User: How does a nanobody grip a surface where greasy side chains on strands and a helix lie beside polar, charged loops? The target is 8-oxo-dGTP diphosphatase from Gammaproteobacteria.

Target sequence: MPNTEVNPCVHVAVGVVFNSQGQILIARRHEGAHQGGLWEFPGGKVELGESVCEALLRELDEELGISIHTDRCVQLIEIQHSYTDKDVLLDVWLVSEFTGEAVGKEGQPLCWVTPDKLSEYQFPKANEAIIDAILNGLNEK

Starting nanobody: DVQLQESGGGLVQAGGSLRLSCAASGSLSRFYVVGWWRQAPGKEREFVARILLSGRTELADSVKGRFTISIDSAENTLALQMNRLKPEDTAVYYCFAFRGREYWGQGTQVTVSS

Computed backbone of the complex, before any changes:
Amino acid sequence: MPNTEVNPCVHVAVGVVFNSQGQILIARRHEGAHQGGLWEFPGGKVELGESVCEALLRELDEELGISIHTDRCVQLIEIQHSYTDKDVLLDVWLVSEFTGEAVGKEGQPLCWVTPDKLSEYQFPKANEAIIDAILNGLNEK
Amino acid sequence: DVQLQESGGGLVQAGGSLRLSCAASGSLSRFYVVGWWRQAPGKEREFVARILLSGRTELADSVKGRFTISIDSAENTLALQMNRLKPEDTAVYYCFAFRGREYWGQGTQVTVSS
Repeated sequence: MPNTEVNPCVHVAVGVVFNSQGQILIARRHEGAHQGGLWEFPGGKVELGESVCEALLRELDEELGISIHTDRCVQLIEIQHSYTDKDVLLDVWLVSEFTGEAVGKEGQPLCWVTPDKLSEYQFPKANEAIIDAILNGLNEK
Repeated sequence: DVQLQESGGGLVQAGGSLRLSCAASGSLSRFYVVGWWRQAPGKEREFVARILLSGRTELADSVKGRFTISIDSAENTLALQMNRLKPEDTAVYYCFAFRGREYWGQGTQVTVSS
């Protein structure tokens, strides 16, 4: 009996936000959240009817109060994880143009860090591929 | 600090071809994005073509099928092959690169006569 059933896929938009000084925005997770106290890149779930860039526009406004230009976003890397009941796609995009000043609208700490200083912060294990892509760029031999 | 230098611009008749080149002072493969933008007189600078980190290329709708973007790894140059040029392609063409900061070349003039 062939099984062509497709697992539900949770599509998560992740923003690597650069300021004009080349620093990347990171935010600290709430202590009570999953993996609380670790740092992360801003973003969230892509909702029905949204593109990844539209999800980033909504999430970055909600979380940080910044407005991005969706036509200026560029994909960095896709990271796929399979769980028992679902697949998760982390869809990671570079954001270099926005208006507004980033503030943690839920009180979360924010930090602008140069790429070479990312190793000084604790991130979830799943984010290591994102950090590698940021530091190494194109992965050619 | 990264330096970008364009070459290959000039005057060409409609229907003709030009090849633009951009030399970079550092390896092009380390940038997240490299590409070409253009600015016609009195207009805002507009996107033409880019190469993404994945190696994929993206082109503006107005140039799809006519322009090709590539990197020559041996020469460390970014190229824009422009075929079937139209008068509306007349502009200053800028080399662009991004690695946390934007880097722009000085621009090279392309003029397409009818």

Advisor: It has to cover nonpolar surface while leaving polar groups with partners or water. All structures and outcomes here come from computation, not measurement. Numbering is sequential along each chain, not by an antibody scheme.

User: Is the binder's Tyr32→Trp variant going to bind worse?

Advisor: Yes, worse, the prediction says. In CDR1, Tyr32 rests against the target's Phe18, Leu94 and Ile134 and hydrogen-bonds to the Ile134 backbone. With tryptophan, no reliable pose emerges, perhaps because the double ring is too bulky.

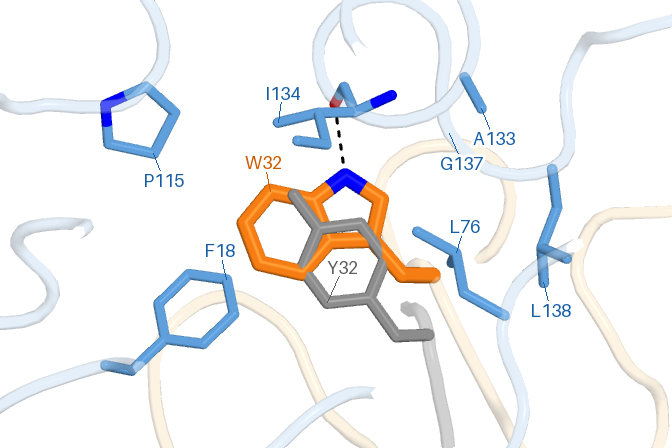
Tyr32→Trp near the target's Phe18 and Ile134, with the old side chain gray, the new one orange and target residues blue. These views use one predicted model apiece and draw its polar contacts as dashes; some don't hold up in repeat predictions, and the text doesn't count them.

User: Does Tyr32→Ile weaken the hold?

Advisor: Yes, the predicted hold is reduced, and the placement is uncertain. Isoleucine is greasy, but short and branched, so it may not span the patch as a ring does. The starting design remains the running best.

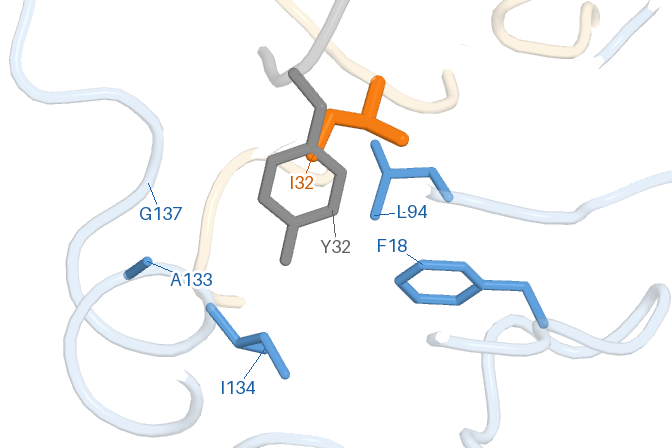
Tyr32→Ile beside the target's Phe18, Leu94 and Ile134.

User: Tell me whether Gly100→Ala leaves binding better or worse.

Advisor: Worse, as modelled. This CDR3 glycine only grazes the target's Phe18, Asn19 and Gly22. The alanine variant has no dependable pose, and those faint contacts don't explain why.

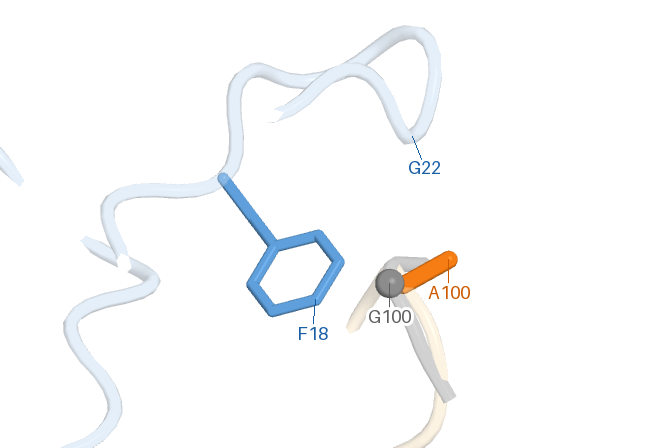
Gly100→Ala with the target's Phe18 and Gly22.

User: Will Tyr32→Phe bind worse?

Advisor: No, it is predicted to bind better, and becomes the running best. The ring gives up the hydrogen bond and the target's Phe18, keeps Leu94 and Ile134, and adds Leu76, Gly137 and Leu138. Shedding the hydroxyl probably lets it settle into more nonpolar surroundings. Elsewhere, the binder's Arg50 meets the target's Val74 and its Glu102 hydrogen-bonds to the target's Ser96, while its Leu53 leaves the target's Leu76.

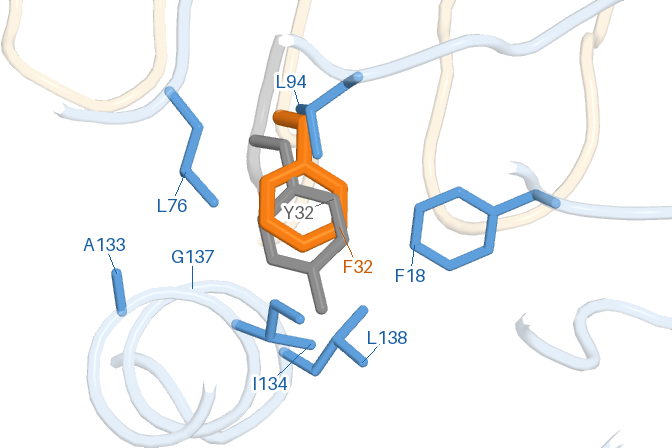
Tyr32→Phe among the target's Leu76, Leu94, Ile134 and Leu138.

User: Does Phe32→Leu + Phe98→Tyr loosen the grip?

Advisor: Yes, the computed grip is far weaker, with no trustworthy pose. In CDR3, Phe98 lies against the target's Phe18, Leu94 and Ser96. Removing one ring and adding a hydroxyl to the other could each disturb the greasy core, but the effects can't be separated.

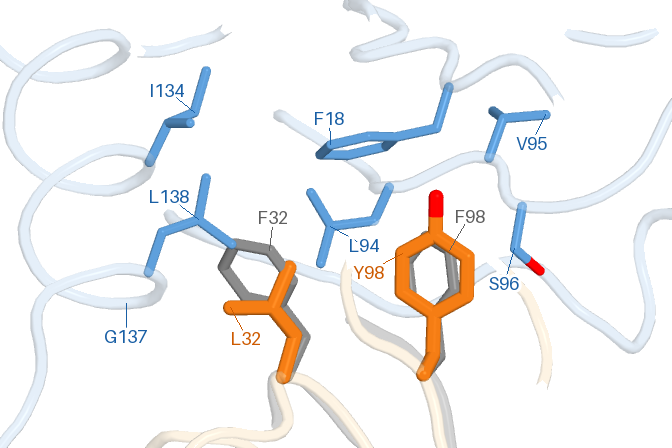
Phe32→Leu + Phe98→Tyr, laid onto the earlier design's pose, near the target's Phe18, Leu94 and Ile134.

User: Is Leu52→Phe better or worse than the running best?

Advisor: Far worse in the prediction. Leu52, in CDR2, leans on the target's Val74, and the variant finds no convincing position. A larger, rigid ring may not fit against that strand.

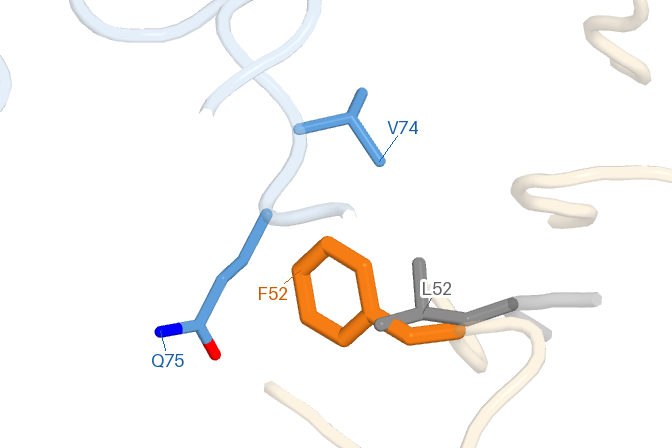
Leu52→Phe by the target's Val74 and Gln75.

User: Is Val33→Phe going to bind worse?

Advisor: Yes, worse by the model. Val33, in CDR1, also touches the target's Val74. Phenylalanine leaves the pose unresolved, suggesting that this spot needs something compact.

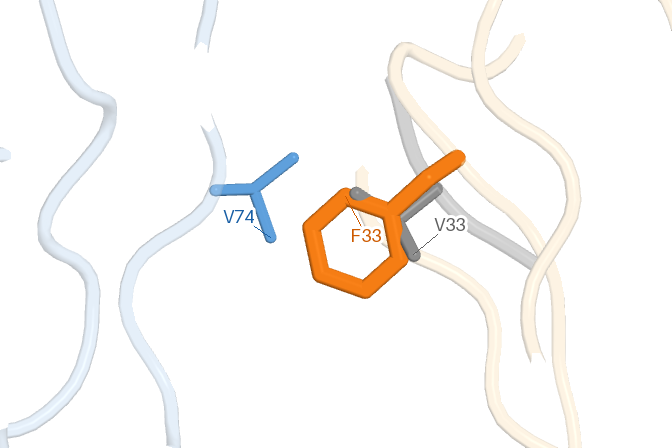
Val33→Phe facing the target's Val74.

User: Does Val33→Glu reduce the hold?

Advisor: Yes, the expected hold is greatly reduced, again without a reliable pose. Glutamate is longer than valine, and a charge against the target's Val74 would probably be costly to strip of water.

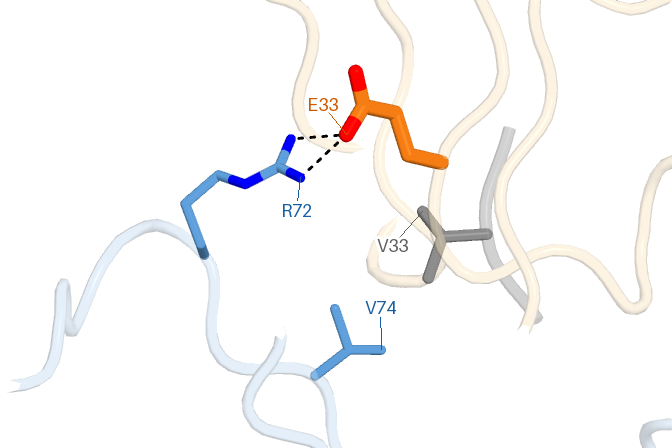
Val33→Glu near the target's Arg72 and Val74.

User: Tell me whether Phe98→Asn + Arg101→Tyr helps or hurts.

Advisor: It hurts predicted binding badly, and the placement becomes unclear. Asparagine replaces the ring on the target's Phe18 and Leu94, while tyrosine replaces a CDR3 arginine that hydrogen-bonds to the target's Ser20 backbone. Losing the ring is a plausible cause, though this step doesn't isolate it.

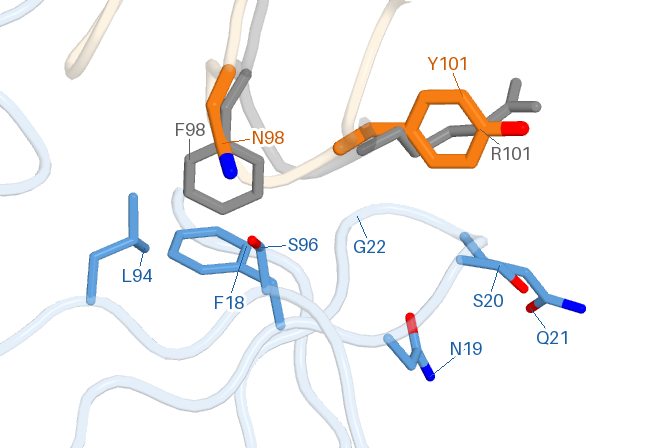
Phe98→Asn + Arg101→Tyr with the target's Phe18, Ser20 and Leu94.

User: Will Arg101→Ile bind worse?

Advisor: No, far better in the model, making it the running best. Isoleucine trades the hydrogen bond to the target's Ser20 for packing against Gln21 and Gly22, and the binder's Arg30 now reaches the target's Glu140. Even a polar loop offers carbon surface, which a compact side chain may cover more cheaply than a flexible, charged one.

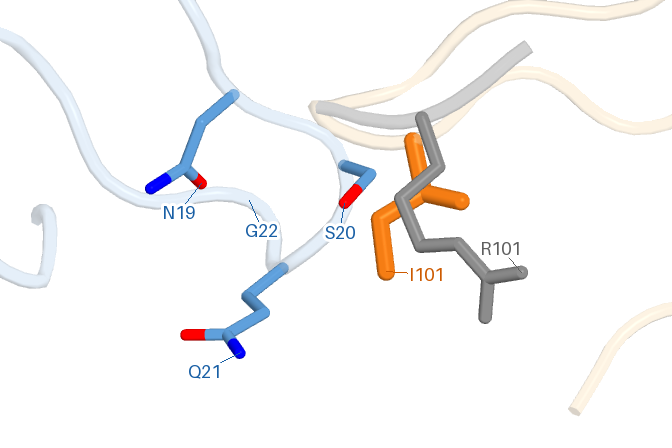
Arg101→Ile along the target's Ser20, Gln21 and Gly22.

User: Does Phe98→Leu weaken the hold?

Advisor: Yes, the modelled hold is much weaker. Leucine keeps the target's Ser96 but loses Phe18 and Leu94. The binder's Arg30 also leaves the target's Glu140, and small packing gains elsewhere don't compensate. Greasiness alone seems insufficient here without the ring's reach.

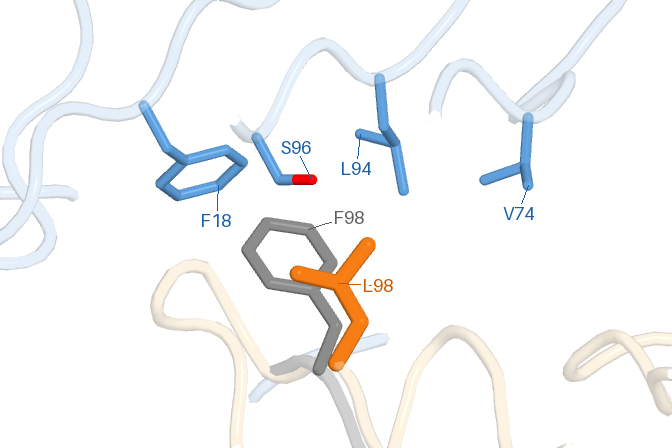
Phe98→Leu near the target's Phe18, Leu94 and Ser96.

User: Does Arg50→Gln leave binding better or worse?

Advisor: Far worse, as computed, with no settled pose. In CDR2, Arg50 hydrogen-bonds to the target's Asp71 backbone and lies against Val74. Shorter, neutral glutamine probably cannot do both jobs.

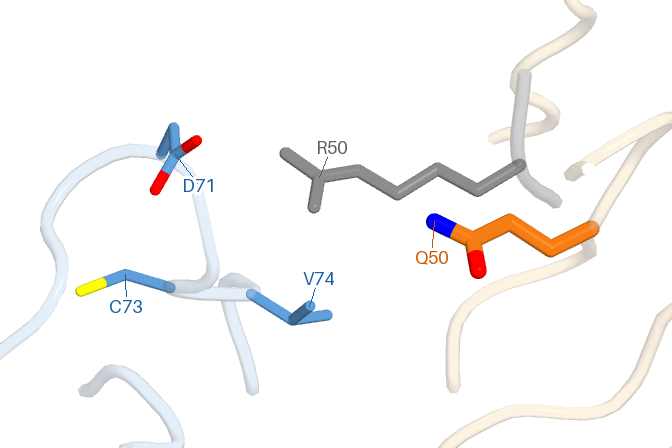
Arg50→Gln beside the target's Asp71, Cys73 and Val74.

User: Is the Leu53→Lys + Gly100→Thr variant going to bind worse?

Advisor: No, it is predicted to bind better, and takes over as the running best. In CDR2, Leu53 only brushes the target's Gly137, whereas lysine packs there and hydrogen-bonds to its backbone. Threonine turns glycine's faint touches into packing on the target's Phe18, Gly22 and Leu138. The binder's Glu102 and Trp104 also gain contact with the target's Arg72. Neither swap earns the credit alone, and since alanine fared worse at position 100, added bulk is no general explanation.

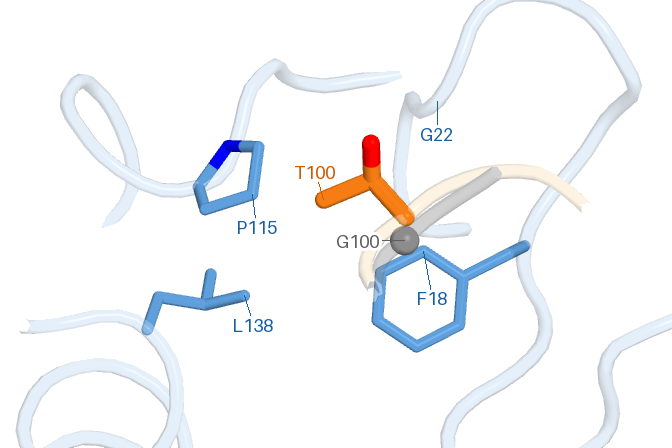
Gly100→Thr with the target's Phe18, Gly22 and Leu138.

User: Does the binder's Phe96→Lys reduce the hold?

Advisor: Yes, the predicted hold is reduced. At the base of CDR3, Phe96 hardly meets the target's Ser96, and lysine only skims Ser96 and Arg72. The binder's Glu102 stops packing on that arginine, possibly because the new positive charge competes for the glutamate.

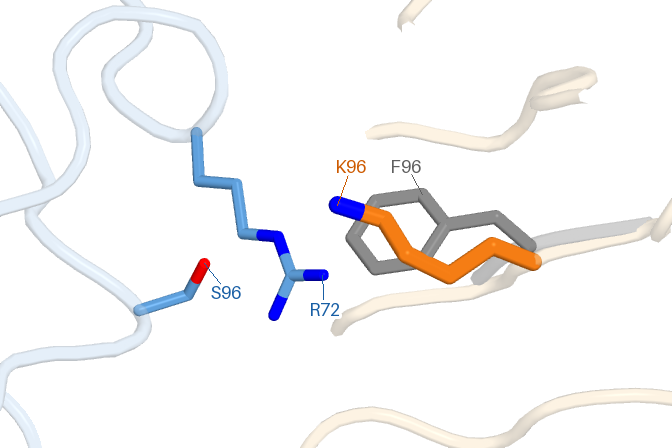
The binder's Phe96→Lys near the target's Arg72 and Ser96.

User: Tell me whether Arg99→Tyr + Glu102→Thr comes out better or worse.

Advisor: Far worse for modelled binding. These CDR3 swaps remove the salt bridges from Arg99 to the target's Glu140 and from Glu102 to its Arg72. Tyrosine hydrogen-bonds to the target's Ile134 backbone and covers Gly137 and Leu138, both of which the binder's Phe32 loses. Threonine makes no lasting contact. Lost charge pairing and competition with Phe32 could each contribute.

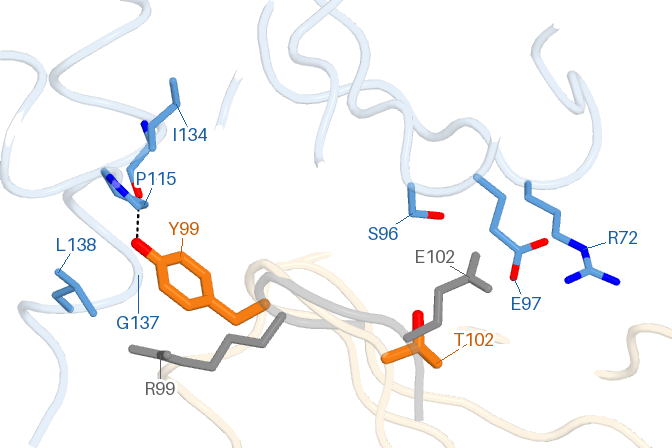
Arg99→Tyr + Glu102→Thr with the target's Arg72, Ser96, Ile134 and Leu138.

User: Will Thr100→Gly + Ile101→Val bind worse?

Advisor: Yes, worse in the prediction. Glycine only grazes what threonine covers, and valine keeps the target's Gln21 but loses Ser20. The binder's Lys53 also drops its hydrogen bond to the target's Gly137. Thinner packing is a likely cause, though the share of each swap is unknown.

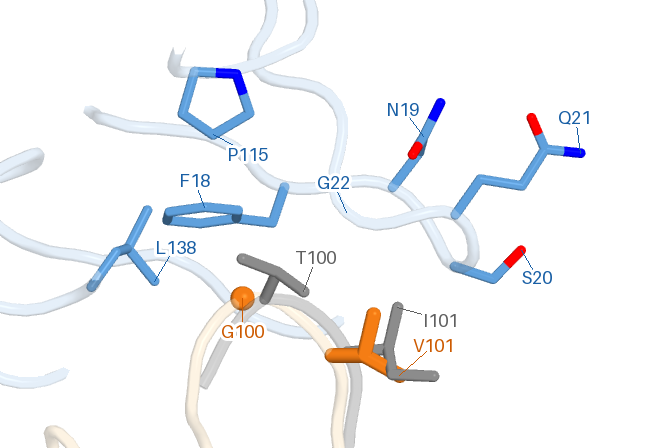
Thr100→Gly + Ile101→Val by the target's Phe18, Ser20, Gln21 and Leu138.

User: Does Thr100→Pro loosen the grip?

Advisor: Yes, the computed grip is far looser. Proline still touches the target's Phe18, Gly22 and Leu138, so local contacts don't explain it. Despite new packing from the binder's Phe96 and Phe98, its Phe32, Val33 and Arg50 lose links to the target's Leu76, Val74 and Asp71 respectively. Proline's constrained backbone may reshape CDR3 and shift the whole binder.

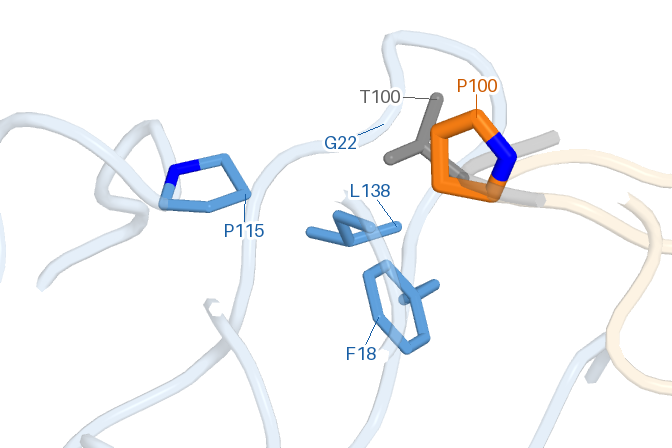
Thr100→Pro against the target's Phe18, Gly22 and Leu138.

User: Which design is best overall?

Advisor: The one carrying Tyr32→Phe + Leu53→Lys + Gly100→Thr + Arg101→Ile. It is predicted to bind far better than the start, with a confidently modelled interface.

Final sequence: DVQLQESGGGLVQAGGSLRLSCAASGSLSRFFVVGWWRQAPGKEREFVARILKSGRTELADSVKGRFTISIDSAENTLALQMNRLKPEDTAVYYCFAFRTIEYWGQGTQVTVSS

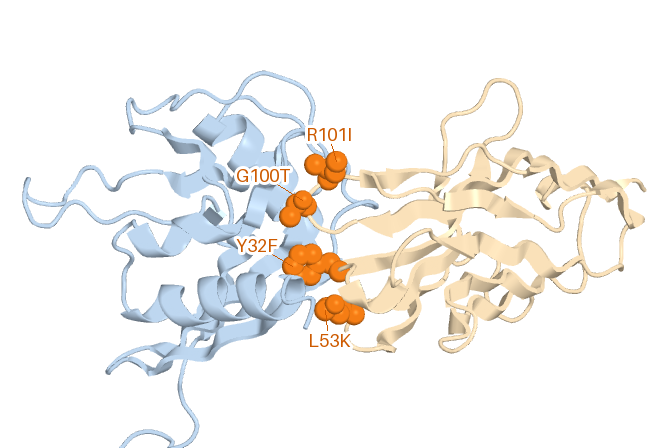
The whole final complex, target pale blue and binder pale orange, with side chains that differ from the start as orange spheres.

User: So what does this target want from a binder?

Advisor: The predictions favor phenylalanines at binder positions 32 and 98, together covering the target's Phe18, Leu76, Leu94, Ile134 and Leu138. Around the target's Val74, they favor modest aliphatic side chains, Val33 and Leu52, with Arg50 reaching the backbone nearby. Binder position 101 does best with isoleucine against the target's Ser20 and Gln21.

At the rim, they favor the binder's Lys53 and Thr100, supported as a pair, and keeping opposite charges matched: the binder's Arg30 and Arg99 with the target's Glu140, and its Glu102 with the target's Arg72.

On the binder, they argue against tryptophan or isoleucine at 32, leucine at 98, rings at 33 or 52, glutamate at 33, glutamine at 50, lysine at 96, and alanine or proline at 100.